# A nanobody against a DUF4398 domain-containing protein

The starting design was a 112-residue nanobody (VHH) that had no well-defined position on its target, a DUF4398 domain-containing protein from a Gemmatimonadaceae bacterium. All structures and binding effects here were predicted by computation, and none is an experimental finding.

Target: MPIPGLPEPSIRLALLALAAGLAACAGGNDPQKQLKTLQSWQASVSLTTDAVHRGWAPRRYGAQLRDRASAALNESRKAPPKAASPSALDELRRAERELAERIDTLGRAVAP

Starting nanobody: EVQLVESGGGLVQAGGSLRLSCVASGITLSPYALAWYRQPPGNERDWVATIDAFITGYADSVKGRFTVSRDNAKNTLYLQMNSLEPEDTATYYCWDYGNDIWGQGTLVTVSS

Here is the predicted structure of the unmutated complex.
């Protein structure tokens, strides 16, 4: 029997769009794999932020995900992609900025 | 019909081990945020463990003793519980946050 007082999530379909094959860290400097990894972090951070706001996930778990996502962002910024076109590099840097924003939002959700 | 079914609970002596399973039918387990919660007798539900695409998280009381994992080919979430203590006695529930589905629970009783 579920514990009373927990609201139900409403974002189920958005979760499935980003699940395709990105569970592991991609090989370094491939810009398309790097981008997909950043997008998967964006999804995980956003879902966890929503879950923490709704009281469905503990703030401690959200803080752990925030820290891991921040580390992944920092590694992405240090890893220049091999032979990336200017447009692919622009897309990567935009994804990094978006992830940074979502990490900040999660940081506020998990603050005491 | 869409459901999550927990199994593997039972009576075990302190120091023992159990592996809980949560099998999804009628739906594929979310690639993100799957969790185990437990409700000890006479108490509120407590978070136990969460697995998503990138990290696992554990409550302090179970860290180092419990391991959450998943097998996508079997559409199953697992909780391996080692070094069980009487305080681990509870009904254990699996939760698929992405699909907003809870299981019905499996009772674990740890005797001294």
């Amino acid at each position: 029997m579920p514990i009373p007082g927990l609201p139900e999530p409403s974002i189920r379909l958005a979760l499935l769009a980003l699940a395709a094959g990105l569970a592991a860290c991609a090989g370094g400097n491939d810009p398309q794999k790097q981008l997909k990894t950043l997008q998967s972090w964006q999804a995980s951070v956003s879902l966890t932020t929503d879950a923490v706001h709704r009281g469905w996930a503990p703030r401690r778990y959200g803080a752990q995900l925030r820290d891991r996502a921040s580390a992944a962002l920092n590694e992405s910024r240090k890893a220049p992609p091999k032979a990336a076109s200017p447009s692919a590099l622009d897309e990567l840097r935009r994804a990094e900025r978006e992830l940074a924003e979502r990490i900040d939002t999660l940081g506020r959700a998990v603050a005491p | 019909e869409v459901q999550l079914v927990e199994s593997g609970g039972g009576l075990v002596q302190a120091g023992g081990s159990l592996r809980l399973s949560c099998v999804a039918s009628g739906i594929t387990l979310s690639p993100y945020a799957l969790a185990w919660y437990r409700q000890p007798p006479g108490n509120e539900r407590d978070w136990v463990a969460t697995i998503d695409a990138f990290i696992t998280g554990y409550a302090d009381s179970v860290k180092g003793r419990f391991t959450v994992s998943r097998d996508n080919a079997k559409n199953t979430l697992y909780l391996q519980m080692n070094s069980l203590e009487p305080e681990d006695t509870a009904t254990y529930y699996c939760w698929d946050y992405g699909n907003d589905i809870w299981g019905q629970g499996t009772l674990v009783t740890v005797s001294s």

Residues are numbered sequentially along each chain, without an antibody numbering scheme. Mutations were always in the binder, and each trial was compared with the reference, meaning the best design up to that point.

## The CDR3 and CDR1 loops

In the first trial, the Asn99→Lys variant was predicted to bind much like the reference. A positive charge in CDR3 left the placement as uncertain as before, so the starting design stayed.

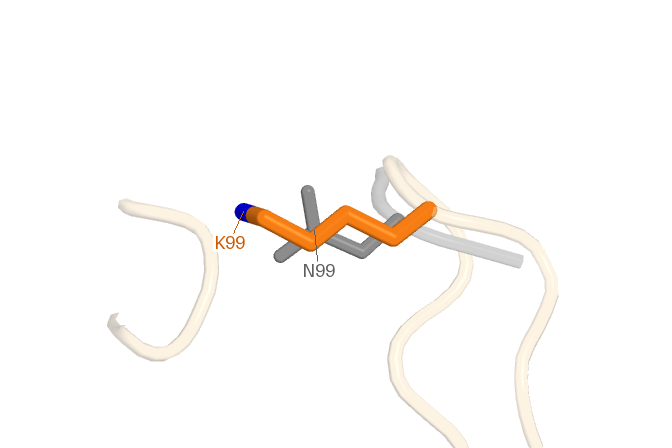
Asn99→Lys, with the old binder laid onto the new pose and no target residue near enough to draw; close-ups show old side chains in gray, new ones in orange and target residues in blue. Each close-up shows one of several predicted models, with close polar atoms joined by dashes; the discussion ignores those that don't recur across predictions.

Incorporating Gly98→Arg was not expected to alter affinity appreciably. This neighboring CDR3 mutation also failed to settle the binder on the target and was dropped.

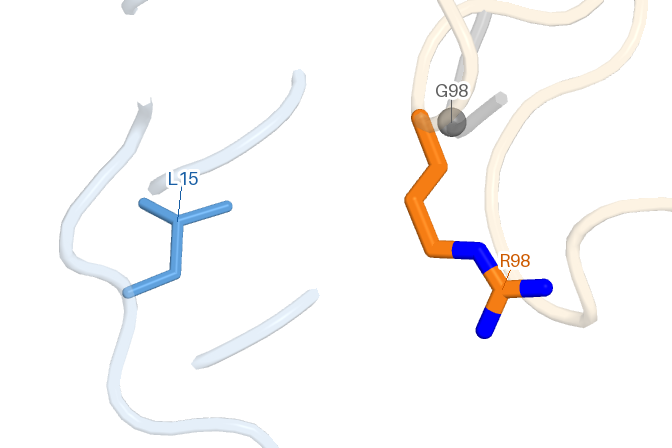
Gly98→Arg, with target Leu15.

With Ala33→Leu/Tyr97→Phe, the binder was predicted to bind better, and this became the reference. A defined pose appeared, with CDR1's Leu33 against target Tyr61 and CDR3's Phe97 against target Leu47, Asp50, Ala51, Arg54 and Trp56. Both mutations made the side chain more hydrophobic, which plausibly suited this partly nonpolar surface, but their contributions could not be separated.

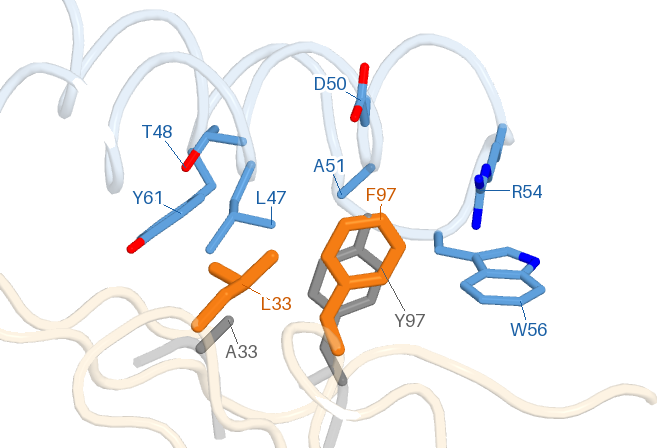
Ala33→Leu/Tyr97→Phe, with target residues including Leu47, Ala51, Trp56 and Tyr61.

## CDR2 and CDR1 against the target's helices

The Phe54→Leu variant was a far weaker predicted binder and was discarded. In CDR2, Phe54 had rested on target Ser40, Trp41 and Ser44, whereas with leucine the binder could no longer be placed reliably. Leucine is hydrophobic too, so the missing feature was probably the broad, flat ring.

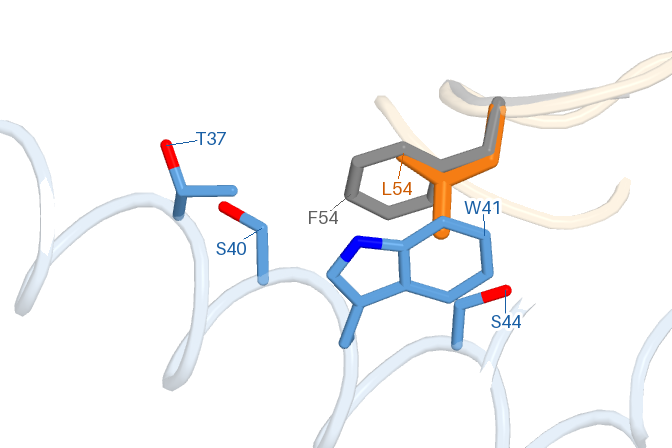
Phe54→Leu, laid onto the earlier pose, with target Thr37, Ser40, Trp41 and Ser44.

Introducing Leu33→Gly reduced computed affinity, so Leu33 stayed. Removing the side chain that had touched target Tyr61 left the pose uncertain. Lost packing and a more flexible CDR1 could both have contributed.

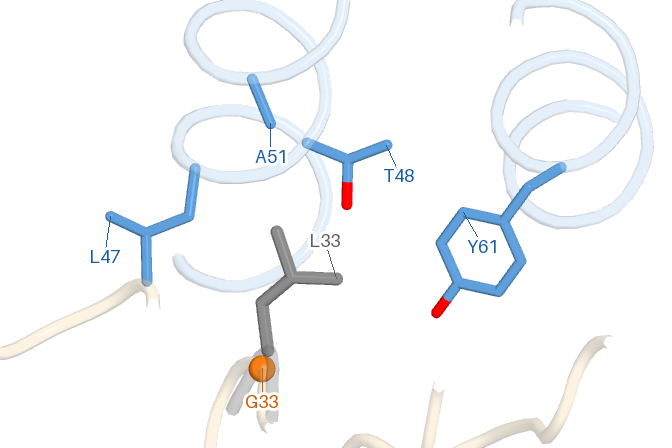
Leu33→Gly, laid onto the earlier pose, with target Leu47, Thr48, Ala51 and Tyr61.

As for Ile55→His, the binder fared far worse in predicted binding, and the mutation was rejected. Ile55 in CDR2 had lain against target Tyr61, Gln64, Leu65 and Arg68, but histidine gave no dependable pose. A rigid, polar ring was probably a poor match for a patch offering a tyrosine, a leucine and the carbon stems of longer side chains.

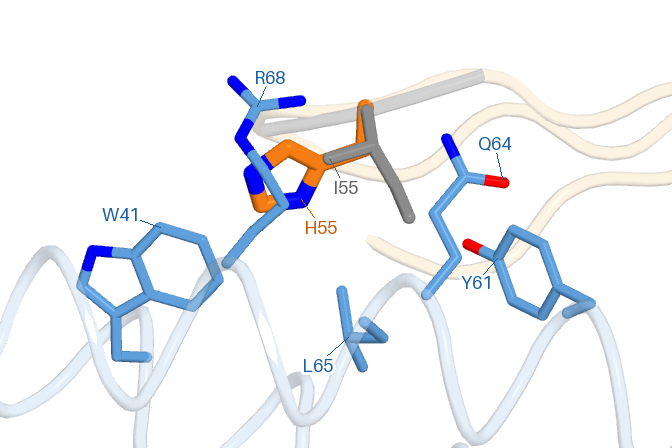
Ile55→His, laid onto the earlier pose, with target residues including Tyr61, Gln64, Leu65 and Arg68.

The Ile55→Leu variant was modelled as a stronger binder and became the reference. Leu55 kept the same target neighbors and added a backbone hydrogen bond to target Tyr61. The pose shifted, costing that tyrosine its packing with binder Trp47 and its hydrogen bond with binder Asp52. Leucine branches farther from the backbone than isoleucine, which may have let it sit more comfortably.

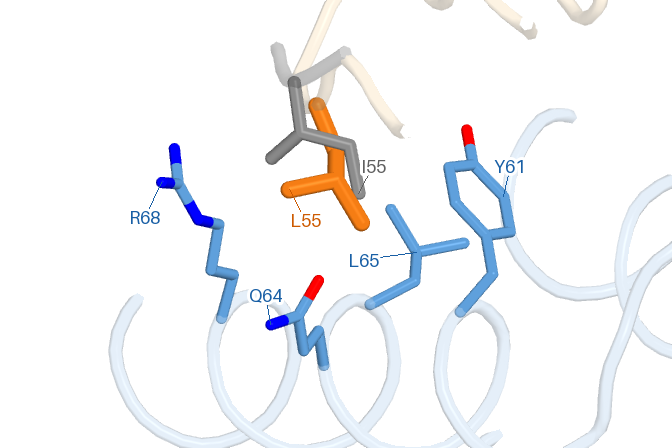
Ile55→Leu, with the old binder laid onto the new pose, beside target Tyr61, Gln64, Leu65 and Arg68.

## Around the edge of the interface

Incorporating Asp100→Lys boosted predicted affinity, and it was carried forward. Neither residue made a steady target contact from this CDR3 position. As the binder moved, its Tyr32 left target Ser44 and its Lys63 approached the like-charged target Arg60. These contacts did not explain the gain.

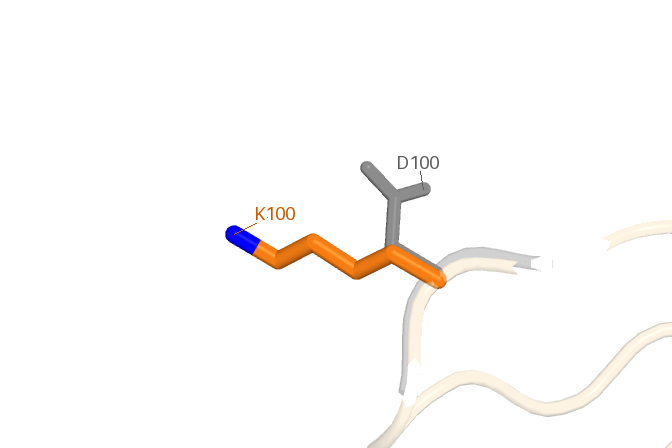
Asp100→Lys, with the old binder laid onto the new pose and no target residue near enough to draw.

With Ile51→Val, the binder was expected to bind about as well as before, so Ile51 stayed. The pose shifted, but neither side chain at this CDR2 position consistently touched the target, which may be why trimming it mattered little.

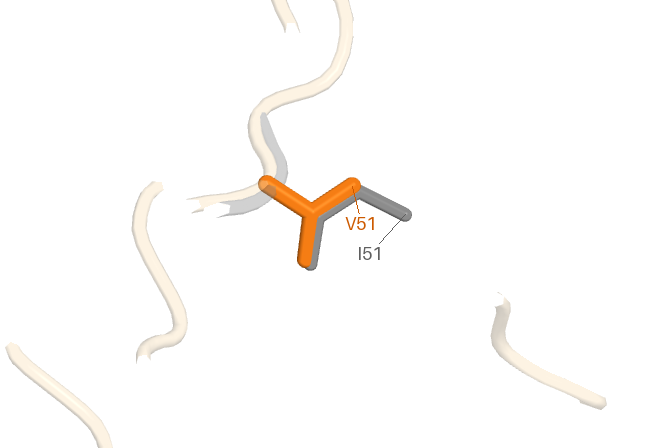
Ile51→Val, with the old binder laid onto the new pose and no target residue near enough to draw.

## The Tyr61, Trp41 and Leu47 surfaces of the target

The Leu55→Val variant was a weaker predicted binder, and the reference held. Valine kept leucine's packing partners and the backbone hydrogen bond to target Tyr61, so that bond alone could not account for leucine's advantage. Elsewhere, binder Leu33 moved from target Tyr61 to Thr48, and binder Tyr37 lost its packing on target Trp56. The shorter side chain may have filled its site less well and drawn the binder into a poorer position.

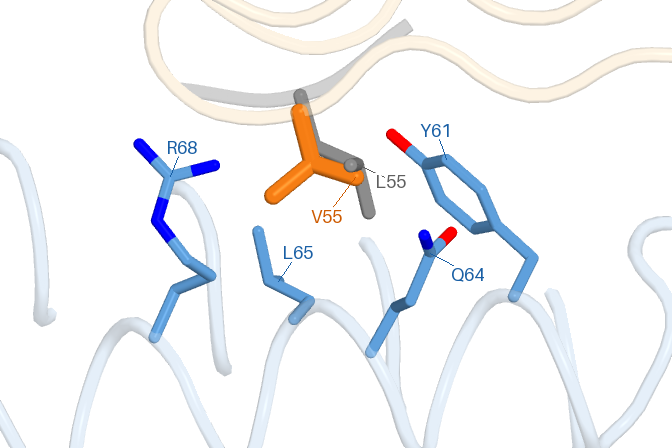
Leu55→Val, with target Tyr61, Gln64, Leu65 and Arg68.

Introducing Phe54→Tyr left computed affinity about the same, and it was not adopted. Tyrosine preserved the packing on target Ser40, Trp41 and Ser44 and the backbone hydrogen bond to target Arg68. It also hydrogen-bonded to that Ser40, without evident benefit. The shared aromatic ring appeared to be what counted.

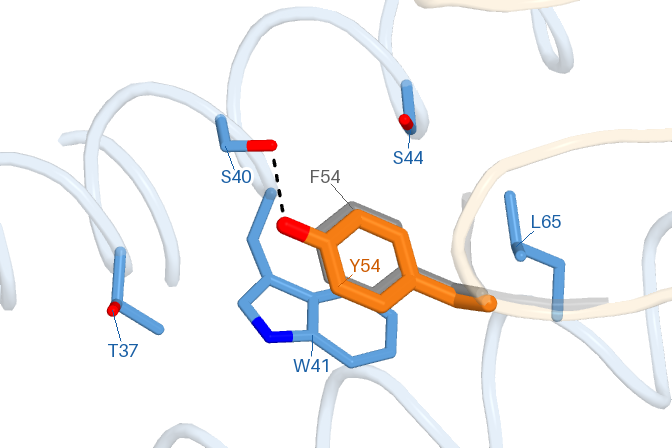
Phe54→Tyr, with the old binder laid onto the new pose, near target residues including Ser40, Trp41 and Ser44.

As for Phe54→Pro/Phe97→Tyr, predicted binding was worse, and neither was kept. Pro54 still touched target Trp41 and Ser44 but lost Ser40 and the backbone hydrogen bond to Arg68. Tyr97 stayed against target Ala51 and Trp56 and added a hydrogen bond to Asp50. In the shifted pose, binder Asp46 gained a salt bridge to target Arg60, while binder Tyr37 let go of target Trp56. Losing the ring at position 54 was a plausible cause, though the trial did not isolate it.

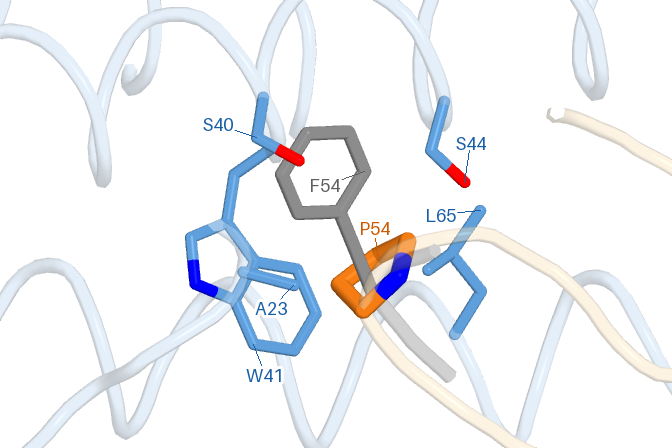
Phe54→Pro, with the old binder laid onto the new pose, near target residues including Ser40, Trp41 and Ser44.

The Tyr32→Leu variant was predicted to bind about as well as the reference, which stayed unchanged. Tyr32 in CDR1 had covered target Ser40, Ala43 and Leu47, and leucine covered much the same surface, exchanging Ser40 for Ser44. Here an aliphatic side chain seemed able to stand in for a ring.

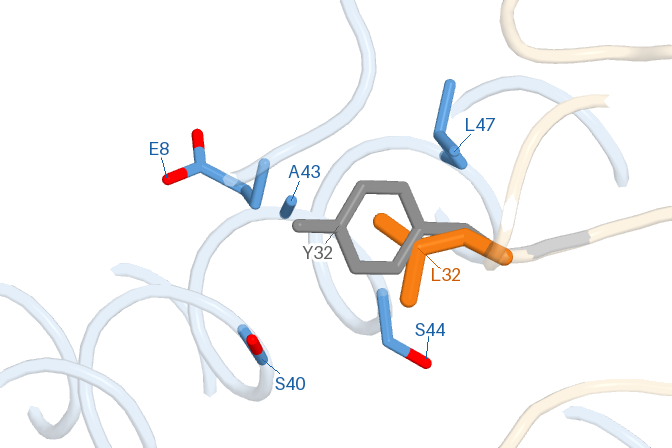
Tyr32→Leu, with the old binder laid onto the new pose, near target residues including Ser40, Ala43, Ser44 and Leu47.

## CDR1 and CDR2 around target Ser44, Thr48 and their neighbors

Incorporating Ala53→Pro raised predicted affinity and gave a new reference. Alanine had made no steady contact, and proline only grazed target Ser44, while binder Leu33 moved from target Tyr61 to Thr48. So little new contact hardly explained the gain. Because proline restricts the backbone, it may have held CDR2 in a shape that presented Phe54 and Leu55 well.

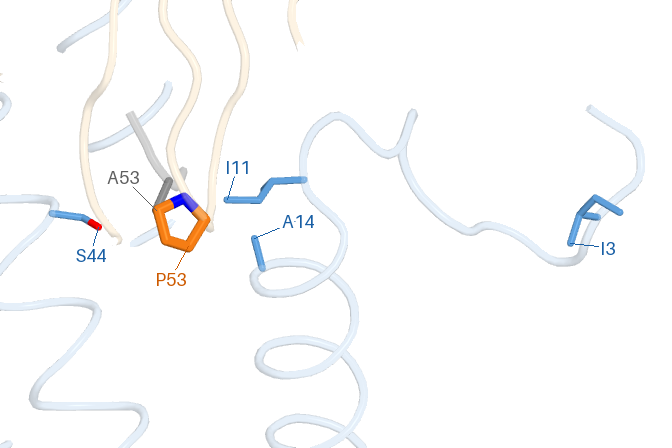
Ala53→Pro, with target Ile3, Ile11, Ala14 and Ser44.

With Leu33→Asp/Pro53→Tyr, the binder was modelled as binding far worse, and both were dropped. Asp33 traded leucine's packing on target Leu47 and Thr48 for a hydrogen bond to Thr48, while Tyr53 merely brushed target Ser44. Binder Phe54 and Leu55 lost their backbone hydrogen bonds to target Arg68 and Tyr61, respectively. A charge on a nonpolar surface, a looser CDR2 or both could have been responsible.

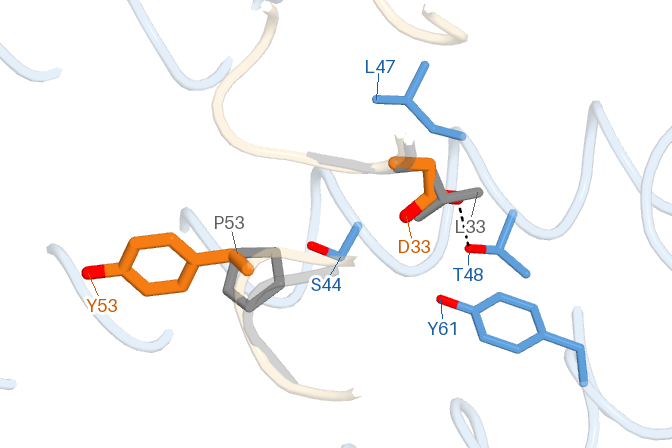
Leu33→Asp/Pro53→Tyr, with the old binder laid onto the new pose, near target Ser44, Leu47, Thr48 and Tyr61.

The Phe54→Leu variant of the current reference was a far weaker predicted binder and was rejected. This time a pose survived, showing that leucine kept target Trp41 and the backbone hydrogen bond to Arg68 but no longer reached Ser40 or Ser44. Binder Trp102 also came away from target Trp56. This supported the idea that the ring's breadth mattered.

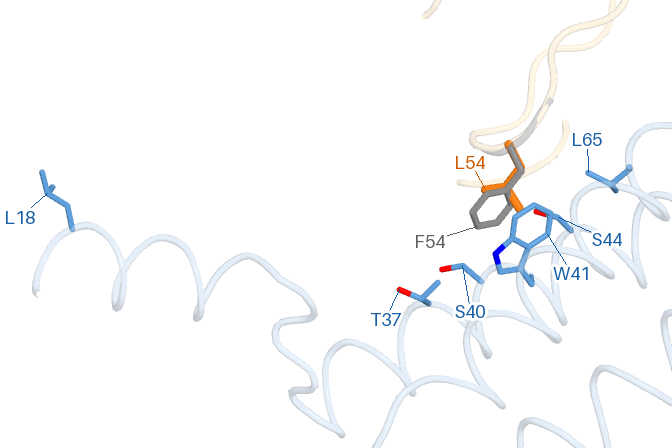
Phe54→Leu, with target residues including Ser40, Trp41, Ser44 and Leu65.

Introducing Tyr32→Lys/Phe54→Leu sharply reduced computed affinity, so the reference remained. Both original rings had lain along the target helix running through Ser40 to Leu47, and without them the binder had no reliable placement. Since Phe54→Leu was already very costly alone, this said little about Lys32.

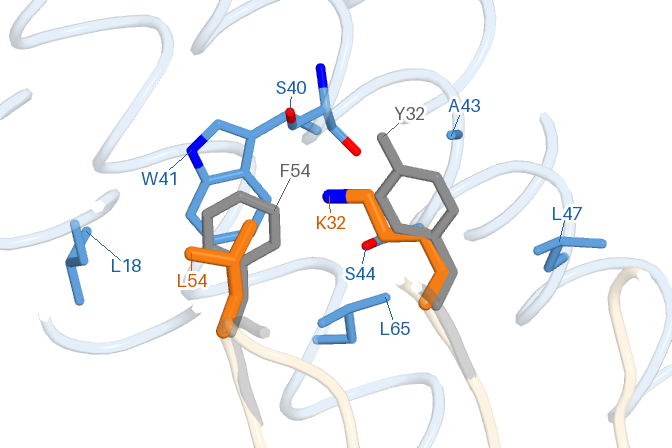
Tyr32→Lys/Phe54→Leu, laid onto the earlier pose, with target residues including Ser40, Trp41, Ala43 and Leu47.

As for Leu55→Asn, the binder was expected to bind worse, and leucine was retained. Asparagine still touched target Tyr61 and Arg68 and hydrogen-bonded to Gln64, but it lost Leu65 and the backbone hydrogen bond to Tyr61. A polar amide of similar size apparently could not replace leucine's hydrophobic fit.

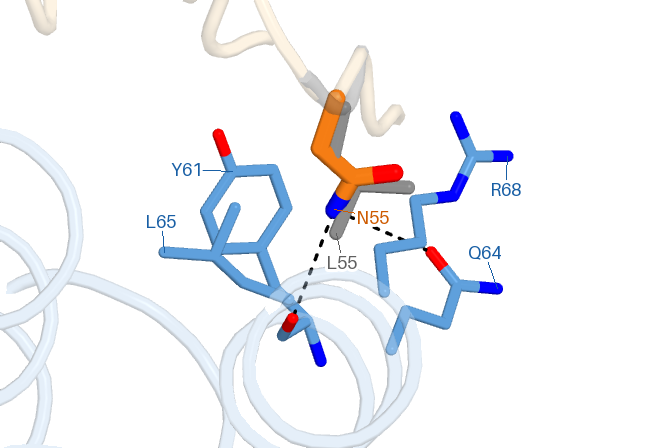
Leu55→Asn, with the old binder laid onto the new pose, beside target Tyr61, Gln64, Leu65 and Arg68.

The Leu33→Glu variant was a far weaker predicted binder and was discarded. Glutamate stayed against target Leu47 and replaced the packing on target Thr48 with hydrogen bonding to that residue, backbone included. Stripping water from a carboxylate probably cost more than those bonds returned.

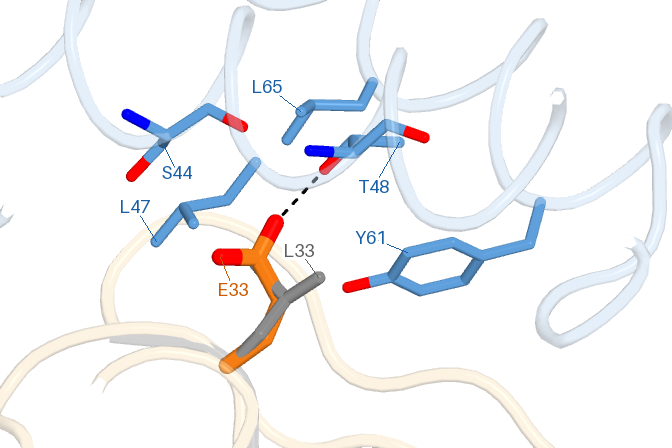
Leu33→Glu, with the old binder laid onto the new pose, near target residues including Leu47, Thr48 and Tyr61.

## The whole interface

The best design overall carried Ala33→Leu/Ala53→Pro/Ile55→Leu/Tyr97→Phe/Asp100→Lys. It was predicted to bind far better than the start, with a confidently modelled interface.

Final nanobody: EVQLVESGGGLVQAGGSLRLSCVASGITLSPYLLAWYRQPPGNERDWVATIDPFLTGYADSVKGRFTVSRDNAKNTLYLQMNSLEPEDTATYYCWDFGNKIWGQGTLVTVSS

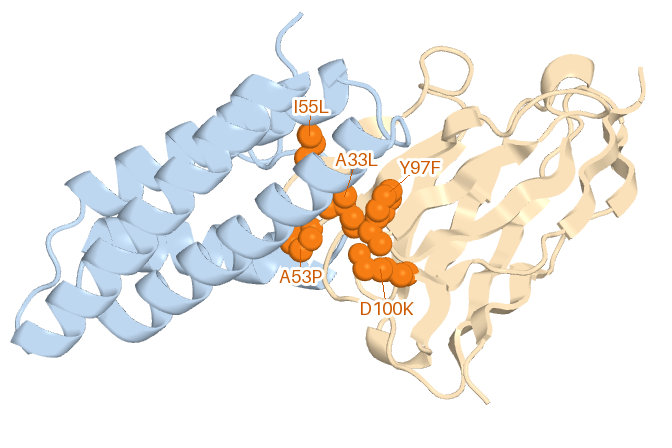
The final complex, with the target in pale blue, the binder in pale orange and side chains that differ from the start as orange spheres.

The predictions favored nonpolar packing against the target's helices, most clearly at three binder positions. Position 54 needed an aromatic ring, Phe or Tyr, across target Ser40, Trp41 and Ser44. Position 55 did best with leucine against target Tyr61, Gln64, Leu65 and Arg68. Position 33 also preferred leucine, which ended up on target Leu47 and Thr48. Next door, position 32 accepted either Tyr or Leu.

Binder Phe97 lay against target Ala51 and the loop residue Trp56, which also met binder Tyr37, Trp95 and Trp102. Binder Asp52 hydrogen-bonded to target Ser44, and binder Asp60 formed a salt bridge with target Arg60. None of these was tested alone. Pro53 and Lys100 were favored for less clear reasons, the lysine despite ending up near the like-charged target Arg54.

The predictions argued against losing the ring at 54, placing shorter, β-branched or polar side chains at 55, and putting glycine or an acidic residue at 33. On this target, new side-chain hydrogen bonds did not make up for lost nonpolar packing in the models.